# Substitutions in a nanobody designed against a DUF2283 domain-containing protein

Target sequence: MKEPYLEVTFRHGQPLAAYLYLPRQQGEKSRKTAKAGQGLIIDFGESGNPIGIEITAPSNVTADDINCVLVKLGLSRISNKELAPLHAA

Starting nanobody sequence: QVQLAESGGGLVQPGGSLRLSCSASGGTFSNFIFGWYRQAPGKQRELVASIFTEVDNPTNYADSVKGRFTISRDNVEKRVYLEMNNLKPEDTAVYYCNALEDAKEYWGQGTQVTVSS

Computed backbone of the complex, before any changes:
């Protein structure tokens, strides 16, 4: 996987949770996590690379909040358009 | 409320070493994601290194400093460090300590590092 991918889980038409998949080596699994606040949890793989961001409270975070974390991870920002499903009505 | 103060900058010859320190007060230190950024004259501020909240503290480095710089944190002394080895003229910049807590960023005032013959 070479591009970030956002997966959103909805309940009653509202975002309940999401997962932002980050570029990772094939078959790499989460080995460690780090909390980033506001319900964001960073998953780090066996290589020490960030492999995903758990978004446990989509209503509490903005695209800018997520992009702040991505910058600290040394990753490119993701456009507001790509992150828009987090707040789909 | 959160305050960051950098120290350890200075003038050093190419190939030399410096250790930057950042003291943090306020907030909950163990919840912070820390970063060191730098800004050279006429350039944009760039992330140099970051260190996360996990017990083993995952780290990240810019490609330009990987293998030469090491970020670390001391949760007891509430300090973050940047060990800079094999310094190059391109590393000349003001270095800023940065802390992220709950999507809010805090910045220190910066410390100058100059690498010159």
């Amino acid at each position: 996987m070479k591009e970030p991918y956002l997966e959103v889980t909805f309940r009653h038409g509202q975002p309940l949770a999401a997962y932002l998949y980050l570029p990772r080596q094939q078959g790499e699994k989460s080995r460690k996590t780090a909390k980033a606040g506001q319900g964001l949890i960073i998953d780090f793989g066996e290589s020490g690379n960030p492999i995903g961001i758990e978004i446990t409270a989509p209503s509490n975070v903005t695209a800018d909040d997520i992009n702040c974390v991505l910058v600290k991870l040394g990753l490119s920002r993701i456009s507001n358009k790509e992150l828009a499903p987090l707040h789909a009505a | 409320q959160v305050q960051l103060a950098e120290s350890g900058g200075g003038l050093v010859q190419p190939g030399g070493s410096l250790r930057l320190s950042c003291s943090a007060s306020g907030g909950t230190f163990s919840n912070f994601i820390f970063g060191w950024y730098r800004q050279a004259p006429g350039k944009q501020r760039e992330l140099v290194a970051s260190i996360f909240t996990e017990v083993d503290n995952p780290t990240n480095y810019a490609d330009s400093v990987k293998g030469r710089f090491t970020i670390s944190r001391d949760n007891v002394e509430k300090r973050v460090y940047l060990e800079m080895n094999n310094l190059k003229p391109e590393d000349t910049a003001v270095y800023y300590c940065n802390a992220l807590e709950d999507a809010k960023e805090y910045w220190g005032q910066g410390t100058q590092v100059t690498v010159s013959s």

The site on the DUF2283 domain-containing protein comprised strand residues between K32 and F44, helical residues between D65 and L73, and neighbouring loops. Numbering is sequential along each chain rather than by an antibody scheme. All structures and binding outcomes here were predicted, and none was measured. Each design was compared with the parent sequence, the best obtained up to that point.

## D56L and A103E

For D56L with A103E, predicted binding was far lower. Binder D56, in CDR2, had formed a salt bridge with target K32, and A103, in CDR3, had rested against target D65. Leucine cannot keep that bridge, and glutamate might repel D65, but no reliable complex emerged and the two effects could not be separated.

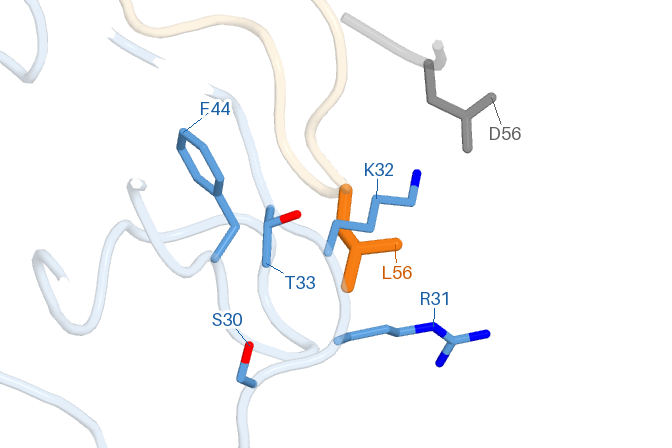
D56L laid onto the parent pose near target K32 and F44, with the old side chain gray, the new one orange and target residues blue. Each close-up shows one of several predicted models, with close polar atoms joined by dashes; the discussion ignores those that don't recur across predictions.

## S50K

The binder was altered by S50K, and its modelled grip was greatly loosened. This CDR2 serine had touched target K72 and hydrogen-bonded to its backbone. The variant's placement was uncertain; a long cationic side chain plausibly crowded and repelled that lysine.

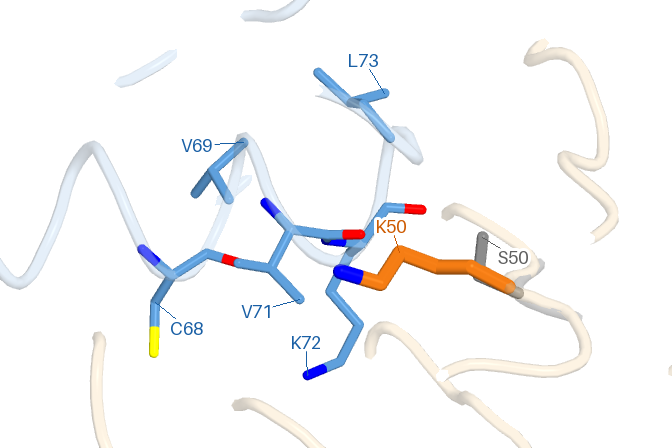
S50K laid onto the parent pose near target V71, K72 and L73.

## N31S

With N31S included, the binder was expected to track the parent sequence closely. Neither side chain at this CDR1 position made lasting contact with the target, and the parent was retained.

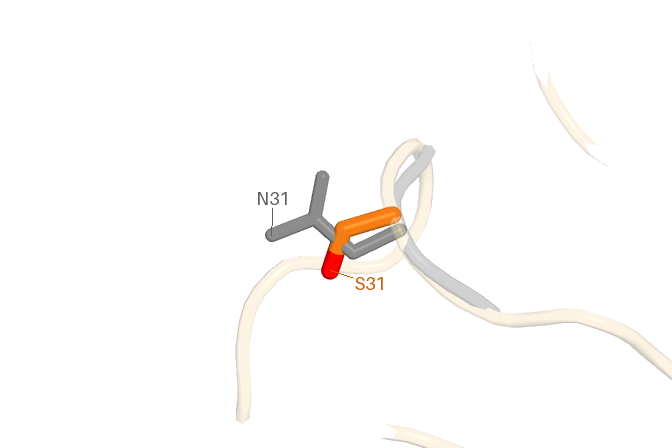
N31S, with no target residue close enough to draw.

## F52Y

The F52Y variant was predicted to be a far weaker binder than the parent sequence. In CDR2, F52 had lain against target I42, F44, K72 and L73. Tyrosine gave no dependable pose, perhaps because this largely nonpolar patch could not accommodate its hydroxyl.

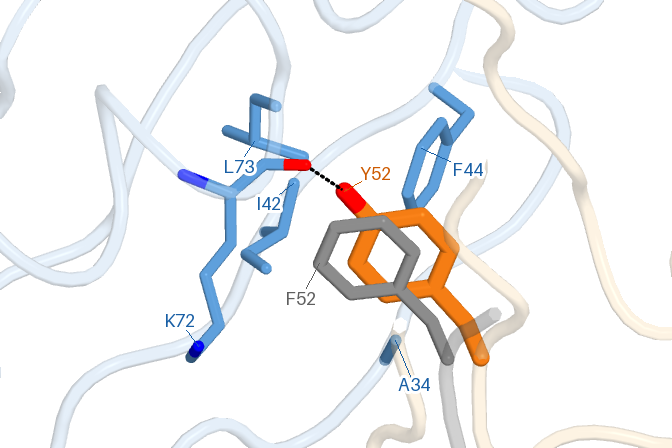
F52Y among target A34, I42, F44, K72 and L73.

## F52Y and N98T

According to the model, F52Y with N98T probably impaired recognition severely. Binder N98, in CDR3, had hydrogen-bonded to target K72. Again no pose was trustworthy, and since F52Y alone had been so damaging, little could be learned about threonine.

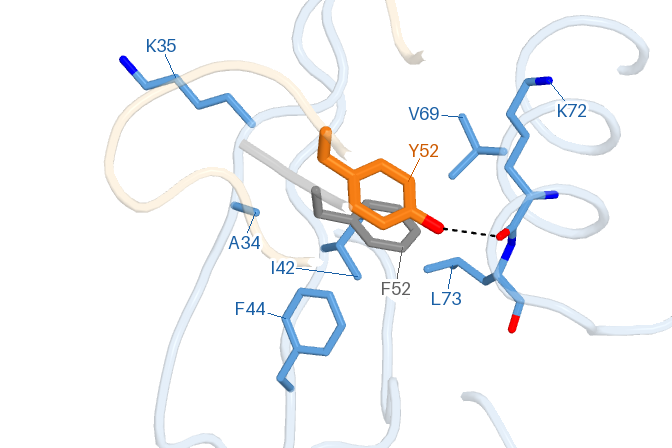
F52Y in the double variant, near target I42, F44, K72 and L73.

## N31E and N57G

For N31E with N57G, computed binding was steady. Binder position 31 remained unengaged, while G57 in CDR2 grazed target K32. The binder's D56 gained a backbone hydrogen bond to K32, and F52 and P58 replaced E54 against target A34, but T53 lost its bond to the target K35 backbone. These changes apparently cancelled, and the parent was kept.

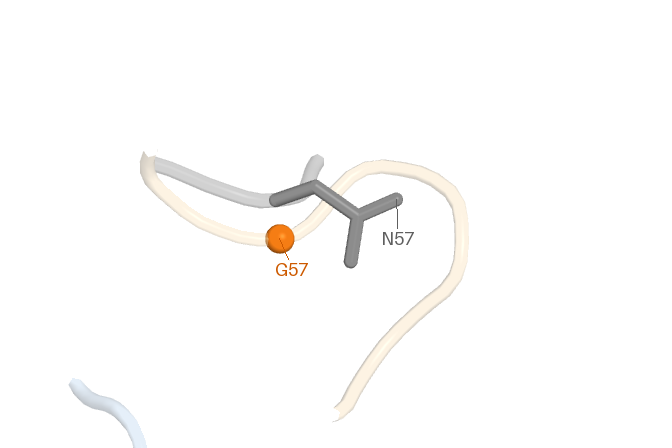
N57G, with no target residue within drawing range.

## N31E and A103F

Altering the binder by N31E and A103F tightened its predicted grip. Whereas A103 had reached only target D65, phenylalanine also met A36, G37, Q38, L40, V61 and V69. E31 made no stable contact, which suggested that the ring helped by covering nonpolar surface, although it was not tested alone. Both substitutions were carried forward.

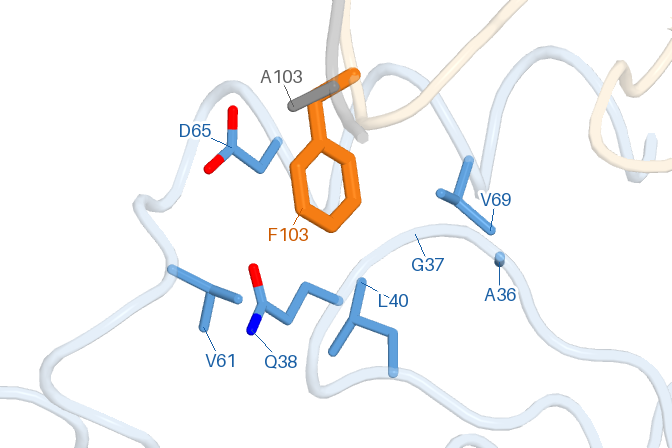
A103F against target A36, G37, Q38, L40, V61, D65 and V69.

## F52W

With F52W included, the binder was expected to underperform the new parent sequence. Tryptophan kept all of phenylalanine's partners and added target A34 and V69. The wider contact did not explain the decline, though the larger ring may have fitted awkwardly.

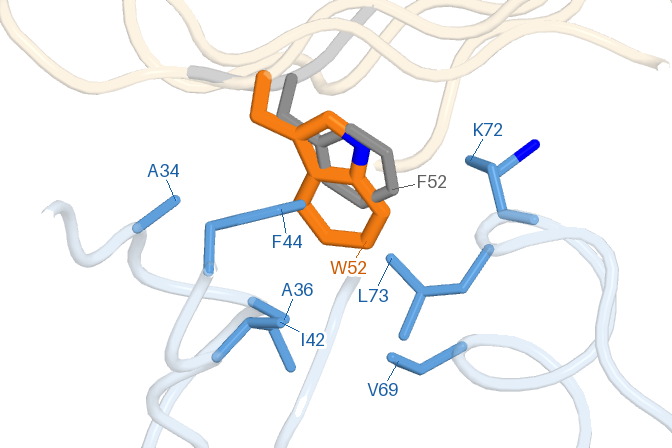
F52W among target A34, I42, F44, V69, K72 and L73.

## F103T

The F103T variant was modelled as a weaker binder than the parent sequence. Threonine retained only target Q38 and D65, giving up A36, G37, L40, V61 and V69. This single substitution supported the inference that the large hydrophobic ring contributed to binding.

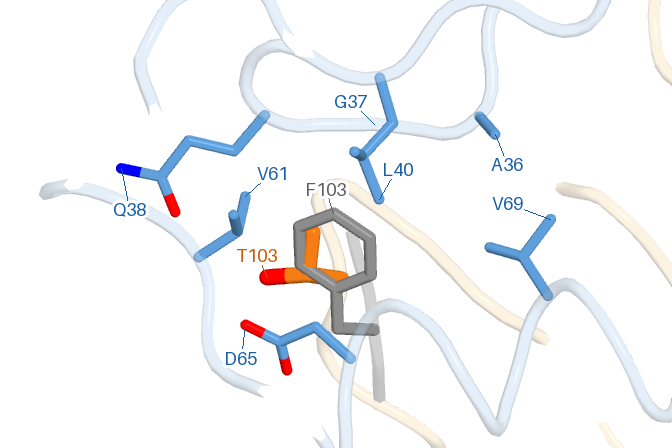
F103T beside target A36, Q38, L40, V61, D65 and V69.

## S50G

In the model, S50G probably impaired recognition. Glycine lost the serine's hydrogen bond to the target K72 backbone and made no persistent contact. Together with S50K, this suggested that the position needed a small hydrogen-bonding side chain.

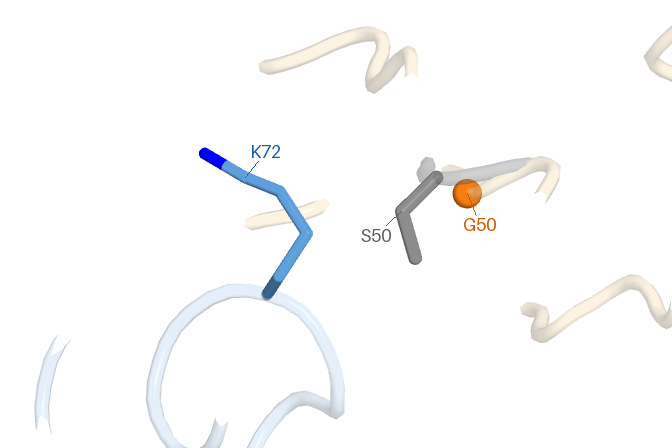
S50G beside target K72.

## N57G and D102N

For N57G with D102N, predicted binding was higher. In CDR3, N102 preserved aspartate's contact with target Q38 and the hydrogen bond to its backbone. G57 brushed target K32, which gained a backbone hydrogen bond from binder D56 and packing from P58, while F52 lost target I42. Either CDR2 adjustment or charge removal could have helped, and both substitutions entered the parent sequence.

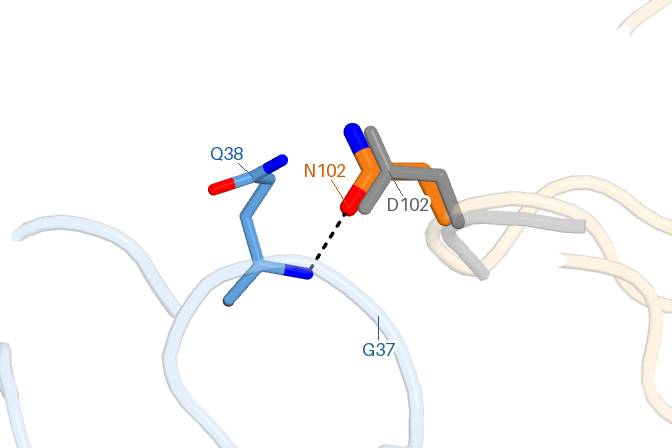
D102N beside target G37 and Q38.

## V55E

The binder was next altered by V55E, which tightened its computed grip. Neither residue at this CDR2 position engaged the target consistently, but neighbouring D56 regained its salt bridge with target K32. The benefit may therefore have been indirect, through loop shape or local charge. The substitution was retained.

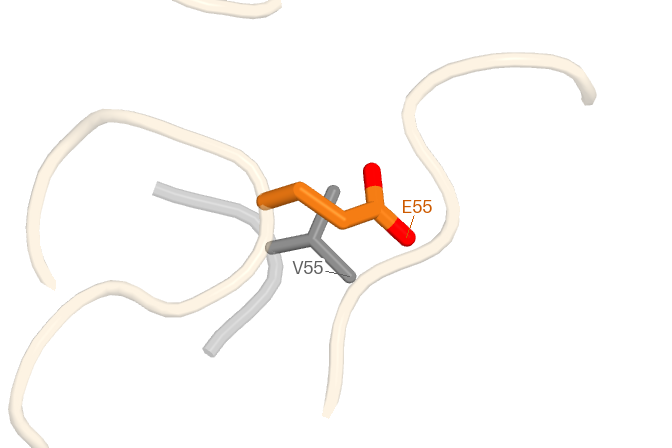
V55E, with no target residue near enough to show.

## I33V and F52S

With I33V and F52S included, the binder was predicted to fall far short of the parent sequence. I33, in CDR1, had packed against target A36 and K72, and F52 against A34, I42, F44, K72 and L73. Shrinking both probably removed much of the hydrophobic core, and the complex could not be modelled with confidence.

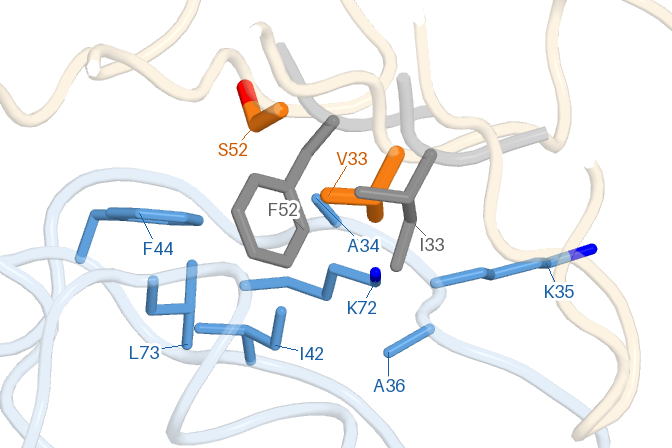
I33V and F52S near target A34, A36, I42, F44, K72 and L73.

## S30G

The S30G variant was a weaker predicted binder than the parent sequence. This binder CDR1 position had no lasting target contact in either form, and N102 even gained packing against target Q38. The contacts offered no explanation, although glycine may have made the loop more flexible.

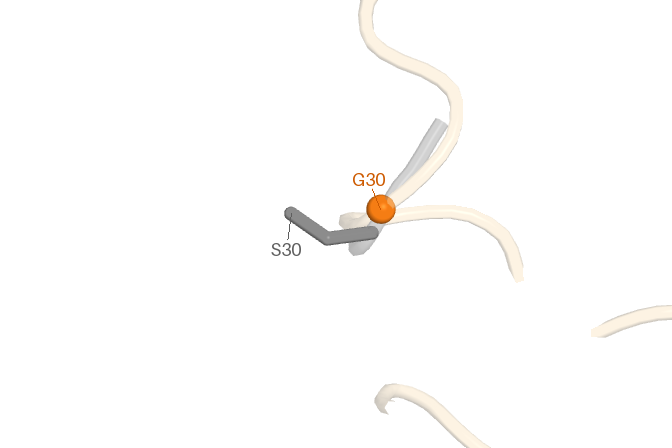
Binder S30G, with no target residue close enough to draw.

## N102T

By the model's account, N102T probably impaired recognition severely. Threonine lost the hydrogen bond to the target Q38 backbone that both aspartate and asparagine had made, perhaps because it was too short. Binder F52, T53 and D56 also lost interactions with target K72, K35 and K32, respectively, suggesting a wider shift.

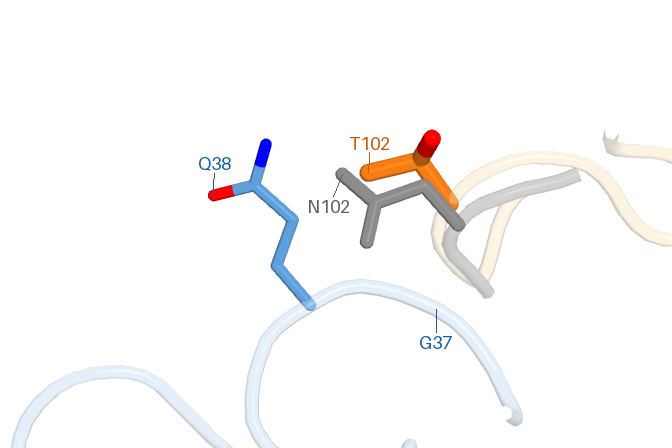
N102T beside target G37 and Q38.

## F52I and E105N

For F52I with E105N, modelled binding was much lower. Isoleucine kept target A34 and F44 but lost I42, K72 and L73, while the CDR3 salt bridge from E105 to target K72 became a hydrogen bond. Binder T53 and F103 also lost target K35 and A36, respectively. Either substitution could have been responsible.

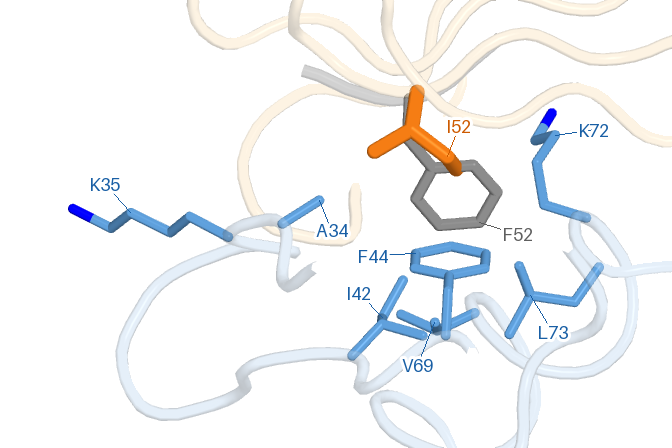
F52I near target A34, I42, F44, K72 and L73.

## T59D and L100S

Altering the binder by T59D and L100S markedly loosened its predicted grip. CDR2 position 59 stayed out of contact. In CDR3, L100 had covered target C68 and K72, whereas serine only skimmed K72. Binder F103 lost target V69, although N60 gained L73. Reduced hydrophobic packing was a plausible cause, but T59D could not be excluded.

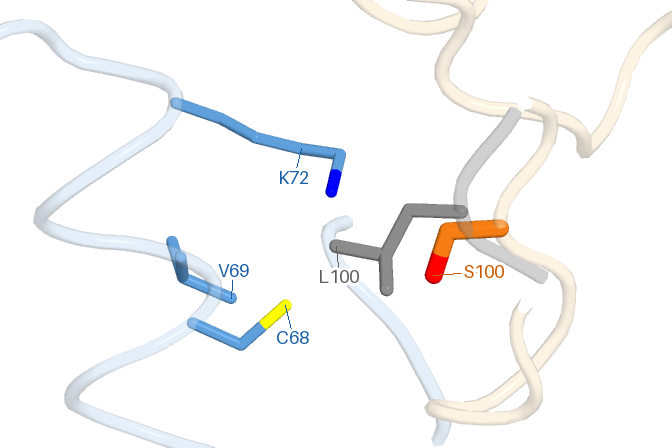
L100S facing target C68, V69 and K72.

## S50P and F52W

With S50P and F52W included, the binder was expected to underperform the parent sequence by a wide margin. Proline still touched target K72 but could not hydrogen-bond to its backbone. Tryptophan gained target A36 and V69 but lost F44, and binder T53 and D56 lost their bonds to target K35 and K32. F52W alone had cost less in an earlier parent, so proline may have compounded the disturbance.

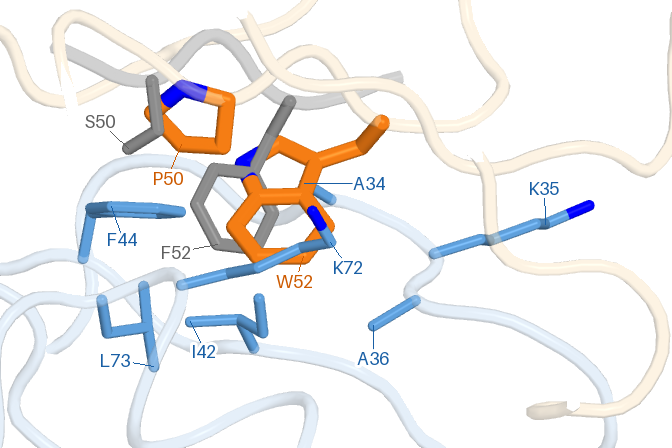
S50P and F52W near target A36, F44, V69, K72 and L73.

## The final design and the preferences of the target

The best design carried N31E, V55E, N57G, D102N and A103F. It was predicted to bind far better than the starting nanobody, with a confidently modelled interface.

Final sequence: QVQLAESGGGLVQPGGSLRLSCSASGGTFSEFIFGWYRQAPGKQRELVASIFTEEDGPTNYADSVKGRFTISRDNVEKRVYLEMNNLKPEDTAVYYCNALENFKEYWGQGTQVTVSS

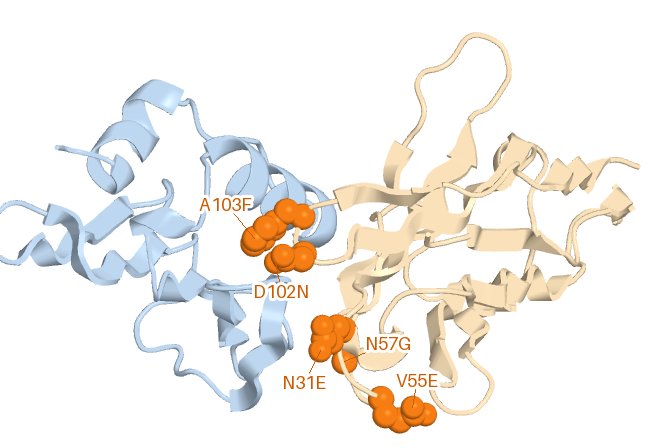
The final complex, with the target pale blue, the binder pale orange and side chains differing from the start as orange spheres.

The predictions favored phenylalanine at two binder positions: 52, against target A34, I42, F44, K72 and L73, and 103, across the surface including target A36, L40, V61 and V69. Between them, target K72 was surrounded by packing from binder I33, L47 and L100, hydrogen bonds from Y37, S50 and N98, and a salt bridge from E105. Of these, only S50 was varied alone, and it was preferred to both lysine and glycine.

At the edges, the predictions favored N102 bonding to the target Q38 backbone and an acidic CDR2 tip, with E55 beside the D56 that paired with target K32. Binder position 31 appeared tolerant. The substitutions to avoid were tyrosine or tryptophan at 52, threonine at 102 or 103, and glycine at 30 and, on the weaker evidence of paired changes, smaller side chains at 52 or 100.